# Fitting a nanobody to an IrrE N-terminal-like domain

A largely helical surface that mixes greasy side chains with charged and polar ones poses a chemical problem: a binder must cover the hydrocarbon without stranding polar groups away from water. Here that surface belongs to an IrrE N-terminal-like domain-containing protein, and the binder is a nanobody. Every structure and binding effect below is computed rather than measured.

Target sequence: MNDLLEYLMNYALEAGIGVIYDATLPSNAPSVSYAKSRIIIFNGNWARRFESPFILAHEIGHIVLQHRCSSLAAPTIKIKMEHEADVFATKIIWNYSTLIGVEYDNVCSFMQAFEIPNRMFETVRKLMRAC

Starting nanobody: DVQLVESGGGLVNPGGSLRLSCAASGRTVSSYNMGWFRQAPGKEREFVVAILRGGFTIDAVSLEGRFTISRDNAKNTVYLQINSLRPEDTAVYYCASGPASRGGYIVNPNGYDYWGQGTLVTVSS

A model of the two together, with the target as the first chain:
Amino acid sequence: MNDLLEYLMNYALEAGIGVIYDATLPSNAPSVSYAKSRIIIFNGNWARRFESPFILAHEIGHIVLQHRCSSLAAPTIKIKMEHEADVFATKIIWNYSTLIGVEYDNVCSFMQAFEIPNRMFETVRKLMRAC
Amino acid sequence: DVQLVESGGGLVNPGGSLRLSCAASGRTVSSYNMGWFRQAPGKEREFVVAILRGGFTIDAVSLEGRFTISRDNAKNTVYLQINSLRPEDTAVYYCASGPASRGGYIVNPNGYDYWGQGTLVTVSS
Repeated sequence: MNDLLEYLMNYALEAGIGVIYDATLPSNAPSVSYAKSRIIIFNGNWARRFESPFILAHEIGHIVLQHRCSSLAAPTIKIKMEHEADVFATKIIWNYSTLIGVEYDNVCSFMQAFEIPNRMFETVRKLMRAC
Repeated sequence: DVQLVESGGGLVNPGGSLRLSCAASGRTVSSYNMGWFRQAPGKEREFVVAILRGGFTIDAVSLEGRFTISRDNAKNTVYLQINSLRPEDTAVYYCASGPASRGGYIVNPNGYDYWGQGTLVTVSS
């Protein structure tokens, strides 16, 4: 069942974001977003398929948040943008869970259900407390 | 004939809270993207928070979750809840509306084609 991935693909479509599905990439090649052209090259051959919804949400985040990084940008700016995209991905998936009417009272159960990376534990904790 | 009228601005103490309102006419707030921007003196207009037609909300990470958007479809009104106010939150706050197809531009002023007059929020130091 691909309900979350389908939701994210529909979000991208409505948002004017082009998603190019490329199953010919190496299984470890990262998906890439181009914020100016508003295109995502999505790796359809990603080795850990369970990560694909979060990866897509993360790349959508770069485009929506207008993450553009010049070659002169400091490494700390890049780290901040990656964190912001991770937060965006976590929040859009949290919103998806509320749209389908599923209630989670445990941080770990939400993260396992939607394959949220462990690094986002504190972000999910804050989202659940704010609700 | 779209109009957005902000209200609720004023002088508040640091650490306080404030709720701004944006009454819309000519558009149904549940059918369009609605956003809040702010502009401090001498600064560029910056994104604060938005709600897409589908109910998904996006806020500026730099604002640390202190800004929350909501809508009341019966009153055709969008709200901005501002908590833990700081002197640097002093700005004119603008409500904006844009077509649902512009959701991928939600943090950019160009994603919005109608704007309110703004309401001033002053946080004393």

Residues are numbered sequentially along each chain, not by an antibody scheme. Each round mutates the running best, initially the starting nanobody, and is judged against it.

## Round 1: N108→H

Problem: What is your best estimate: does N108→H in CDR3 strengthen, weaken or preserve binding?

Solution: It weakens binding, by this estimate. The binder's N108 hydrogen-bonds to and packs against Q66, in a target loop. Histidine yields no reliable pose, perhaps because its bulkier ring cannot reproduce that geometry. N108 stays.

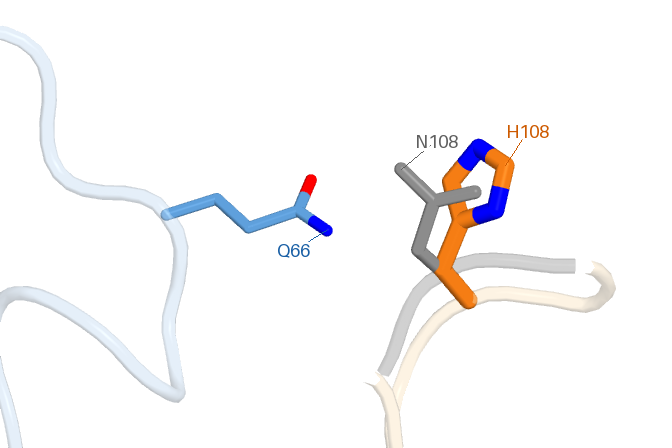
N108→H beside target Q66, with the old side chain gray, the new one orange and target residues blue. The close-ups each come from a single predicted structure, whose polar contacts are dashed; only those that persist from model to model count as bonds in the text.

## Round 2: A100→H

Problem: How would you describe the impact of A100→H in CDR3 on binding?

Solution: Negligible, the prediction suggests. A100 has no consistent contact, while histidine hydrogen-bonds to target E14. The new bond may merely repay the cost of displacing water from both groups. A100 stays.

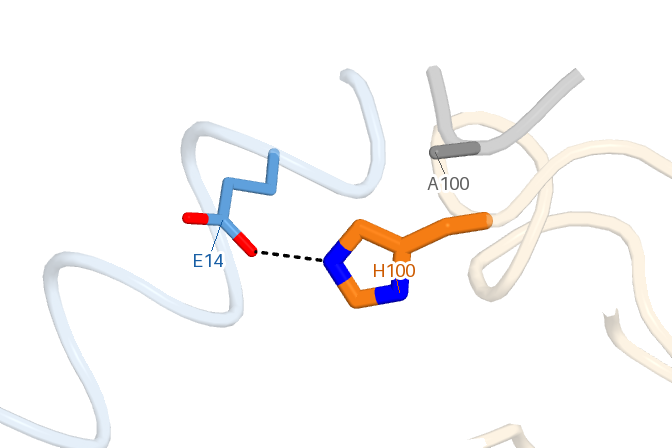
A100→H with target E14.

## Round 3: D59→T

Problem: What does D59→T in CDR2 do to affinity for the target?

Solution: It reduces predicted affinity. The binder's D59 forms a salt bridge with target K91. Neutral threonine cannot supply that charge pairing, which plausibly explains why its placement on the target is uncertain. D59 stays.

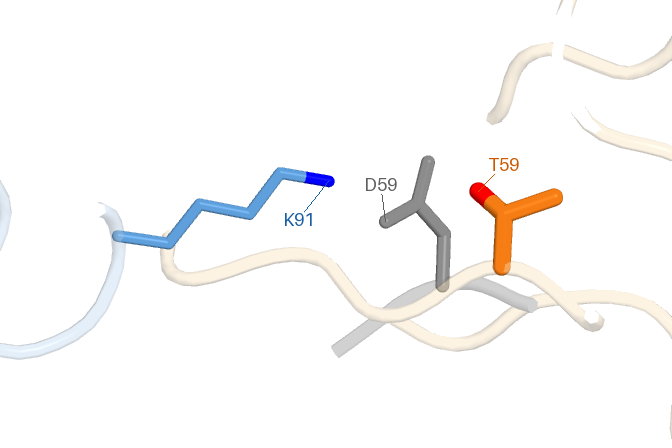
D59→T with target K91.

## Round 4: I58→F

Problem: Does I58→F in CDR2 sacrifice binding strength?

Solution: No, predicted strength improves greatly. I58 packs against target F88, whereas phenylalanine reaches L65, V87, F88 and K91. Its broad ring appears to fill a hydrophobic patch that isoleucine only partly covers; even lysine offers a hydrocarbon stem to lean on.

Elsewhere, the binder's framework residue V61 gains packing against target V87, its I106 meets target V64, and its G103 backbone hydrogen-bonds to target Y11. The binder's L52 loses its packing on Y11. F58 is carried forward.

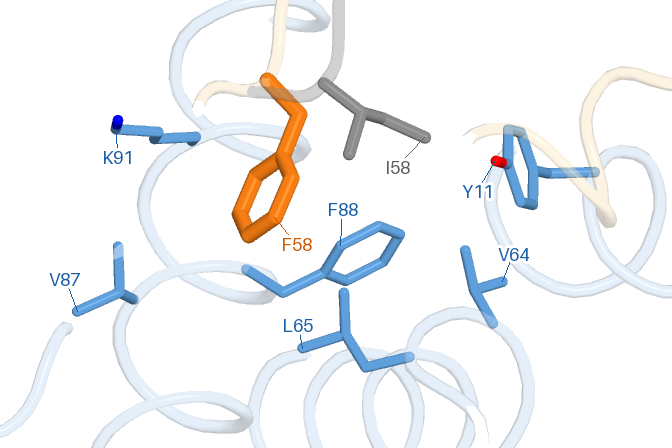
I58→F with target Y11, V64, L65, V87, F88 and K91.

## Round 5: G55→I

Problem: Can G55→I in CDR2 be regarded as beneficial for engaging the target?

Solution: No, it is predicted to be highly detrimental. G55 only grazes target N95, and the isoleucine variant has no dependable pose. A large, branched side chain may crowd the target helix or strain the binder's loop. G55 stays.

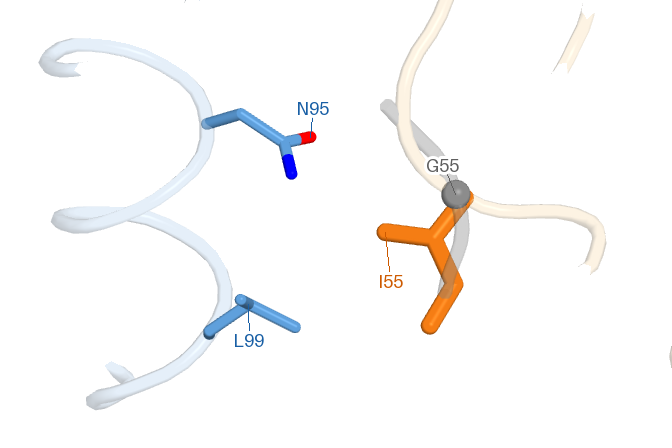
G55→I with target N95 and L99.

## Round 6: I106→F

Problem: Imagine a binder differing from the running best only by I106→F in CDR3. How would its affinity compare?

Solution: Its predicted affinity is much lower. I106 packs against target V64, but with phenylalanine the model cannot settle on a pose. That leaves no trustworthy new contacts to explain the drop in this sequence. I106 stays.

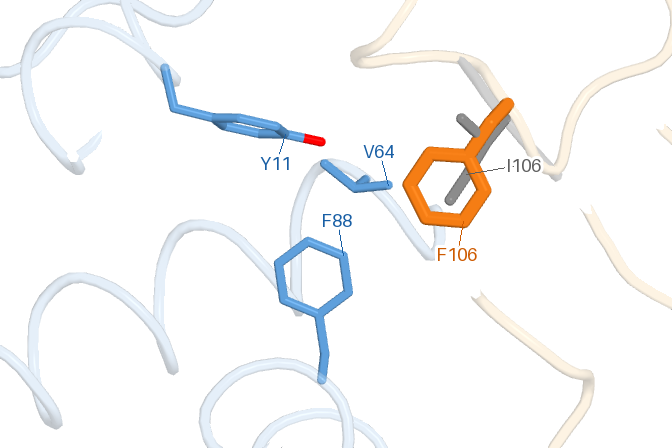
I106→F, laid onto the earlier design's pose, with target Y11, V64 and F88.

## Round 7: N108→D

Problem: Would you estimate that N108→D in CDR3 strengthens, weakens or preserves binding?

Solution: It strengthens binding, by this estimate. Aspartate keeps the hydrogen bond to target Q66, though asparagine's packing against that residue is absent from this model. Nearly the same shape as asparagine, it may accept a stronger hydrogen bond through its charged carboxylate. D108 joins F58 in the running best.

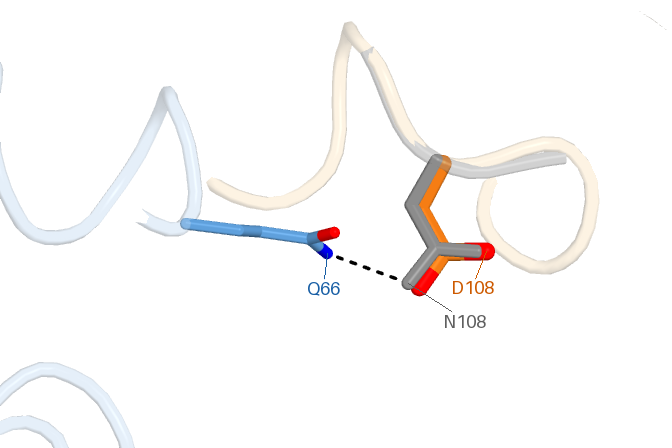
N108→D with target Q66.

## Round 8: Y32→S

Problem: What impact does Y32→S in CDR1 have on binding?

Solution: A strongly negative one, according to the prediction. Y32 has no lasting target contact, yet serine leaves the pose uncertain. Interface contacts do not explain this; the ring may support the binder's own loops. Y32 stays.

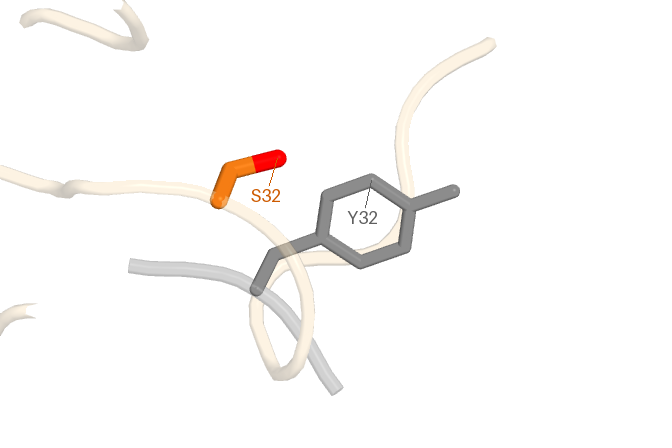
Y32→S, with no target residue close enough to be drawn.

## Round 9: V107→P

Problem: What does V107→P in CDR3 do to affinity?

Solution: It sharply reduces predicted affinity. V107 packs against target L65 and Q66, and proline gives no convincing pose. Proline restricts the backbone and removes its amide hydrogen, so it may distort the loop that presents this contact. V107 stays.

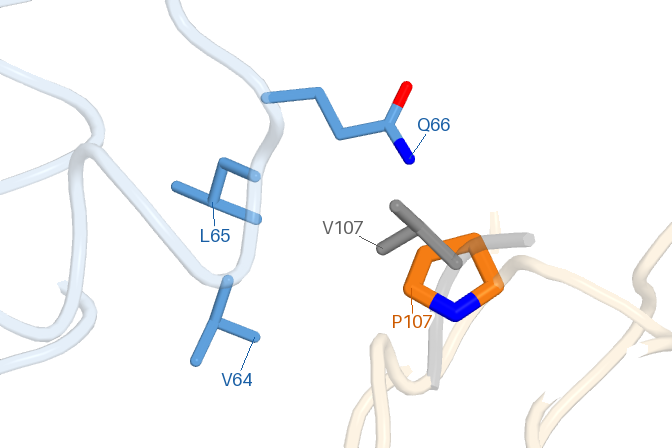
V107→P with target V64, L65 and Q66.

## Round 10: F58→N

Problem: Does F58→N in CDR2 cost binding strength?

Solution: Yes, much of the predicted strength is lost. Where phenylalanine packs against target L65, V87, F88 and K91, asparagine only brushes L65, F88 and K91. A short polar amide seems a poor cover for this patch, consistent with round 4. F58 stays.

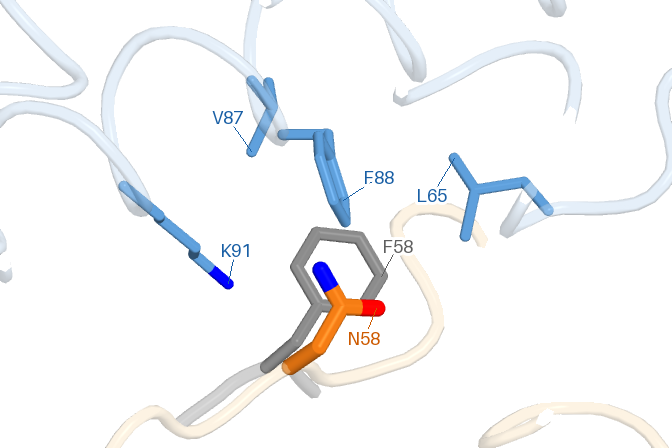
F58→N with target L65, V87, F88 and K91.

## Round 11: V107→Y

Problem: Is V107→Y in CDR3 beneficial for engaging the target?

Solution: No, the computed effect is severely detrimental. Valine's packing against target L65 and Q66 gives way to an unresolved pose. Taken with the proline result, this suggests the position needs both a compact side chain and an ordinary backbone. V107 stays.

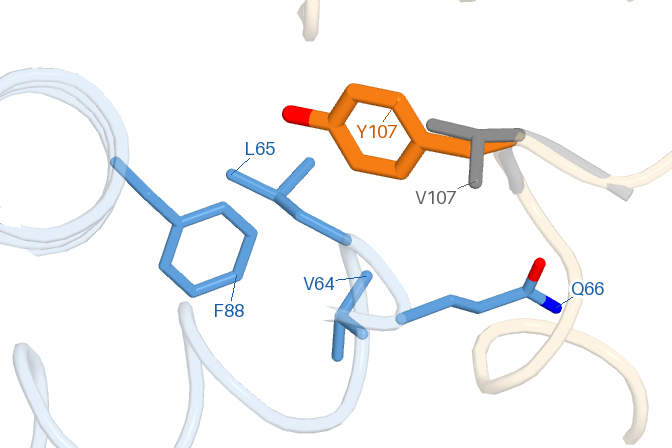
V107→Y, laid onto the earlier design's pose, with target V64, L65, Q66 and F88.

## Round 12: I106→F

Problem: Imagine the present running best, carrying I58→F + N108→D, altered only by I106→F in CDR3. How would its affinity compare?

Solution: Its predicted affinity is higher. Isoleucine packs against target V64, while phenylalanine also reaches L65 and F88, on the patch that the binder's F58 occupies. The wider coverage seems to outweigh the loss of backbone hydrogen bonds from binder F56 to target N95 and from binder G103 to target Y11.

The same mutation fared far worse in round 6, when the only sequence difference was N108 in place of D108. Aspartate may steady the loop enough to seat the ring, but the contacts do not establish this, and variability in the prediction could contribute. F106 is carried forward.

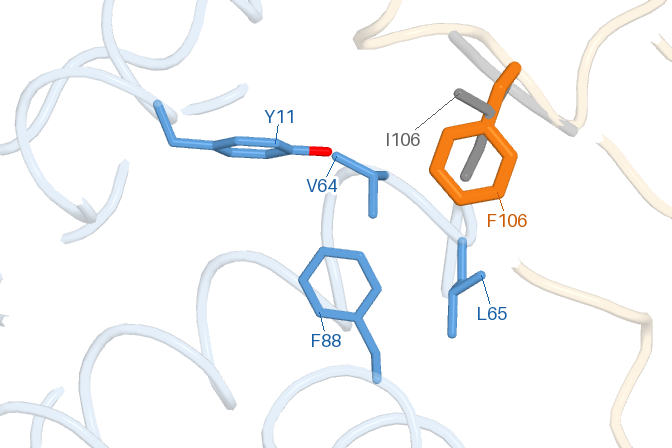
I106→F with target Y11, V64, L65 and F88.

## Round 13: G55→A

Problem: By your best estimate, does G55→A in CDR2 strengthen, weaken or preserve binding?

Solution: It preserves binding, by this estimate. Like glycine, alanine just skims target N95. A methyl group is apparently tolerated where isoleucine was not, but adds nothing useful. G55 stays.

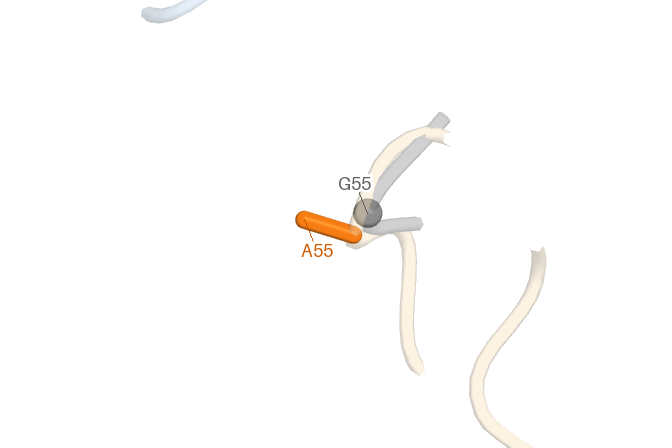
G55→A, with no target residue near enough to be drawn.

## Round 14: V107→P

Problem: How would you describe the impact of V107→P, now that F106 is next to it in CDR3?

Solution: Strongly negative, the model indicates. Valine still packs against target L65 and Q66, and proline again prevents a reliable placement. The likely backbone problem persists despite the new neighbor. V107 stays.

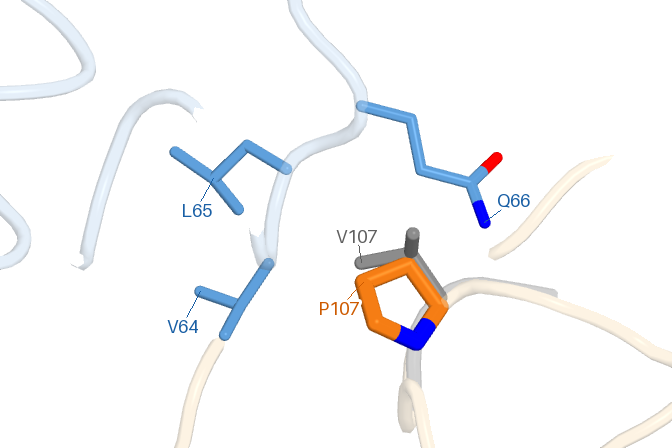
V107→P, laid onto the earlier design's pose, with target V64, L65 and Q66.

## Round 15: F56→Y

Problem: What does F56→Y in CDR2 do to affinity for the target?

Solution: It greatly reduces predicted affinity. F56 nestles against target F88, K91, I92 and N95, whereas tyrosine has no credible pose. Its only addition is a hydroxyl, which may lack room or be buried without a hydrogen-bond partner. F56 stays.

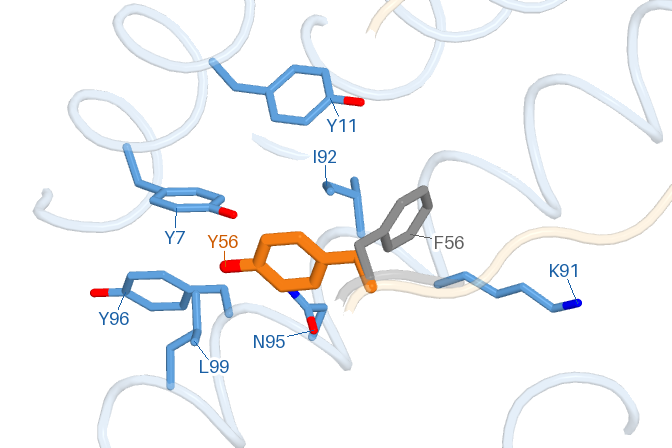
F56→Y, laid onto the earlier design's pose, with target Y7, Y11, K91, I92, N95, Y96 and L99.

## Round 16: D108→K

Problem: Does D108→K in CDR3 sacrifice binding strength?

Solution: Yes, predicted strength falls steeply. In the running best, D108 hydrogen-bonds to target Q66 and also packs against it. Lysine, which is longer, oppositely charged and unable to accept that bond, leaves the pose in doubt. Alongside the histidine result, this points to a preference for a short acceptor. D108 stays.

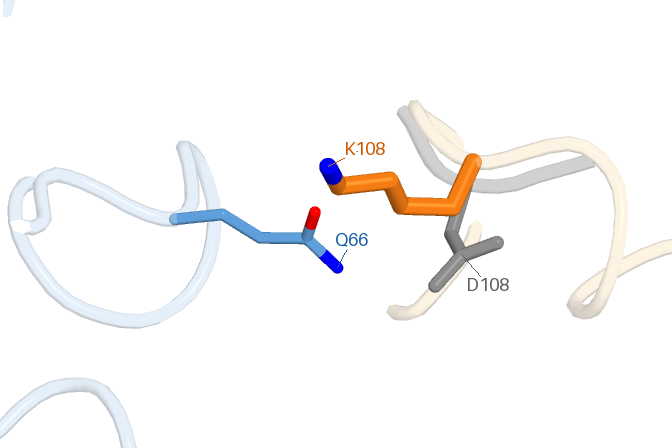
D108→K, laid onto the earlier design's pose, with target Q66.

## The resulting design

The overall best carries I58→F + I106→F + N108→D. It is predicted to bind far better than the starting nanobody, and its interface is modelled with confidence.

Final sequence: DVQLVESGGGLVNPGGSLRLSCAASGRTVSSYNMGWFRQAPGKEREFVVAILRGGFTFDAVSLEGRFTISRDNAKNTVYLQINSLRPEDTAVYYCASGPASRGGYFVDPNGYDYWGQGTLVTVSS

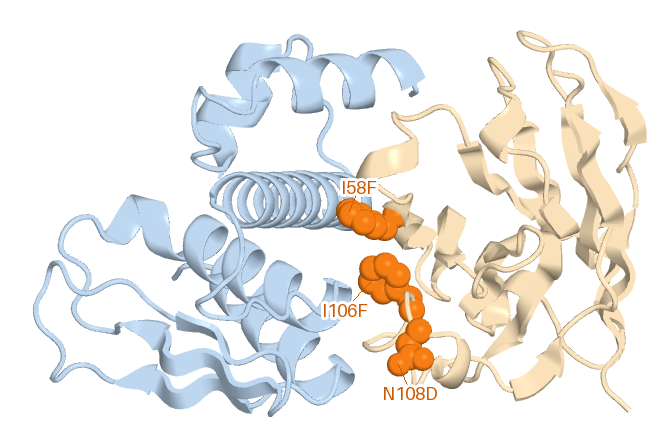
The whole final complex, with the target pale blue, the binder pale orange and side chains that differ from the start as orange spheres.

## What this target wants

The predictions favor phenylalanines around target F88. Binder F58 also covers target L65, V87 and K91, while F56 extends along K91, I92 and N95. F106 adds coverage of target V64 and L65, though it helped only with D108 present. Beside these rings, compact V107 meets target L65 and Q66.

At the polar contacts, the predictions favor an acid at binder position 59 for target K91 and a short acceptor, preferably aspartate, at 108 for target Q66. The binder's G104 backbone and Y105 hydrogen-bond to target R38, and its V61 packs against target E84 and V87; these binder positions were not varied.

The predictions argue against a small polar residue at 58, an added hydroxyl at 56, removing the charge at 59, proline or tyrosine at 107, and histidine or lysine at 108. They also favor keeping position 55 small and retaining Y32, even though neither makes substantial contact with the target.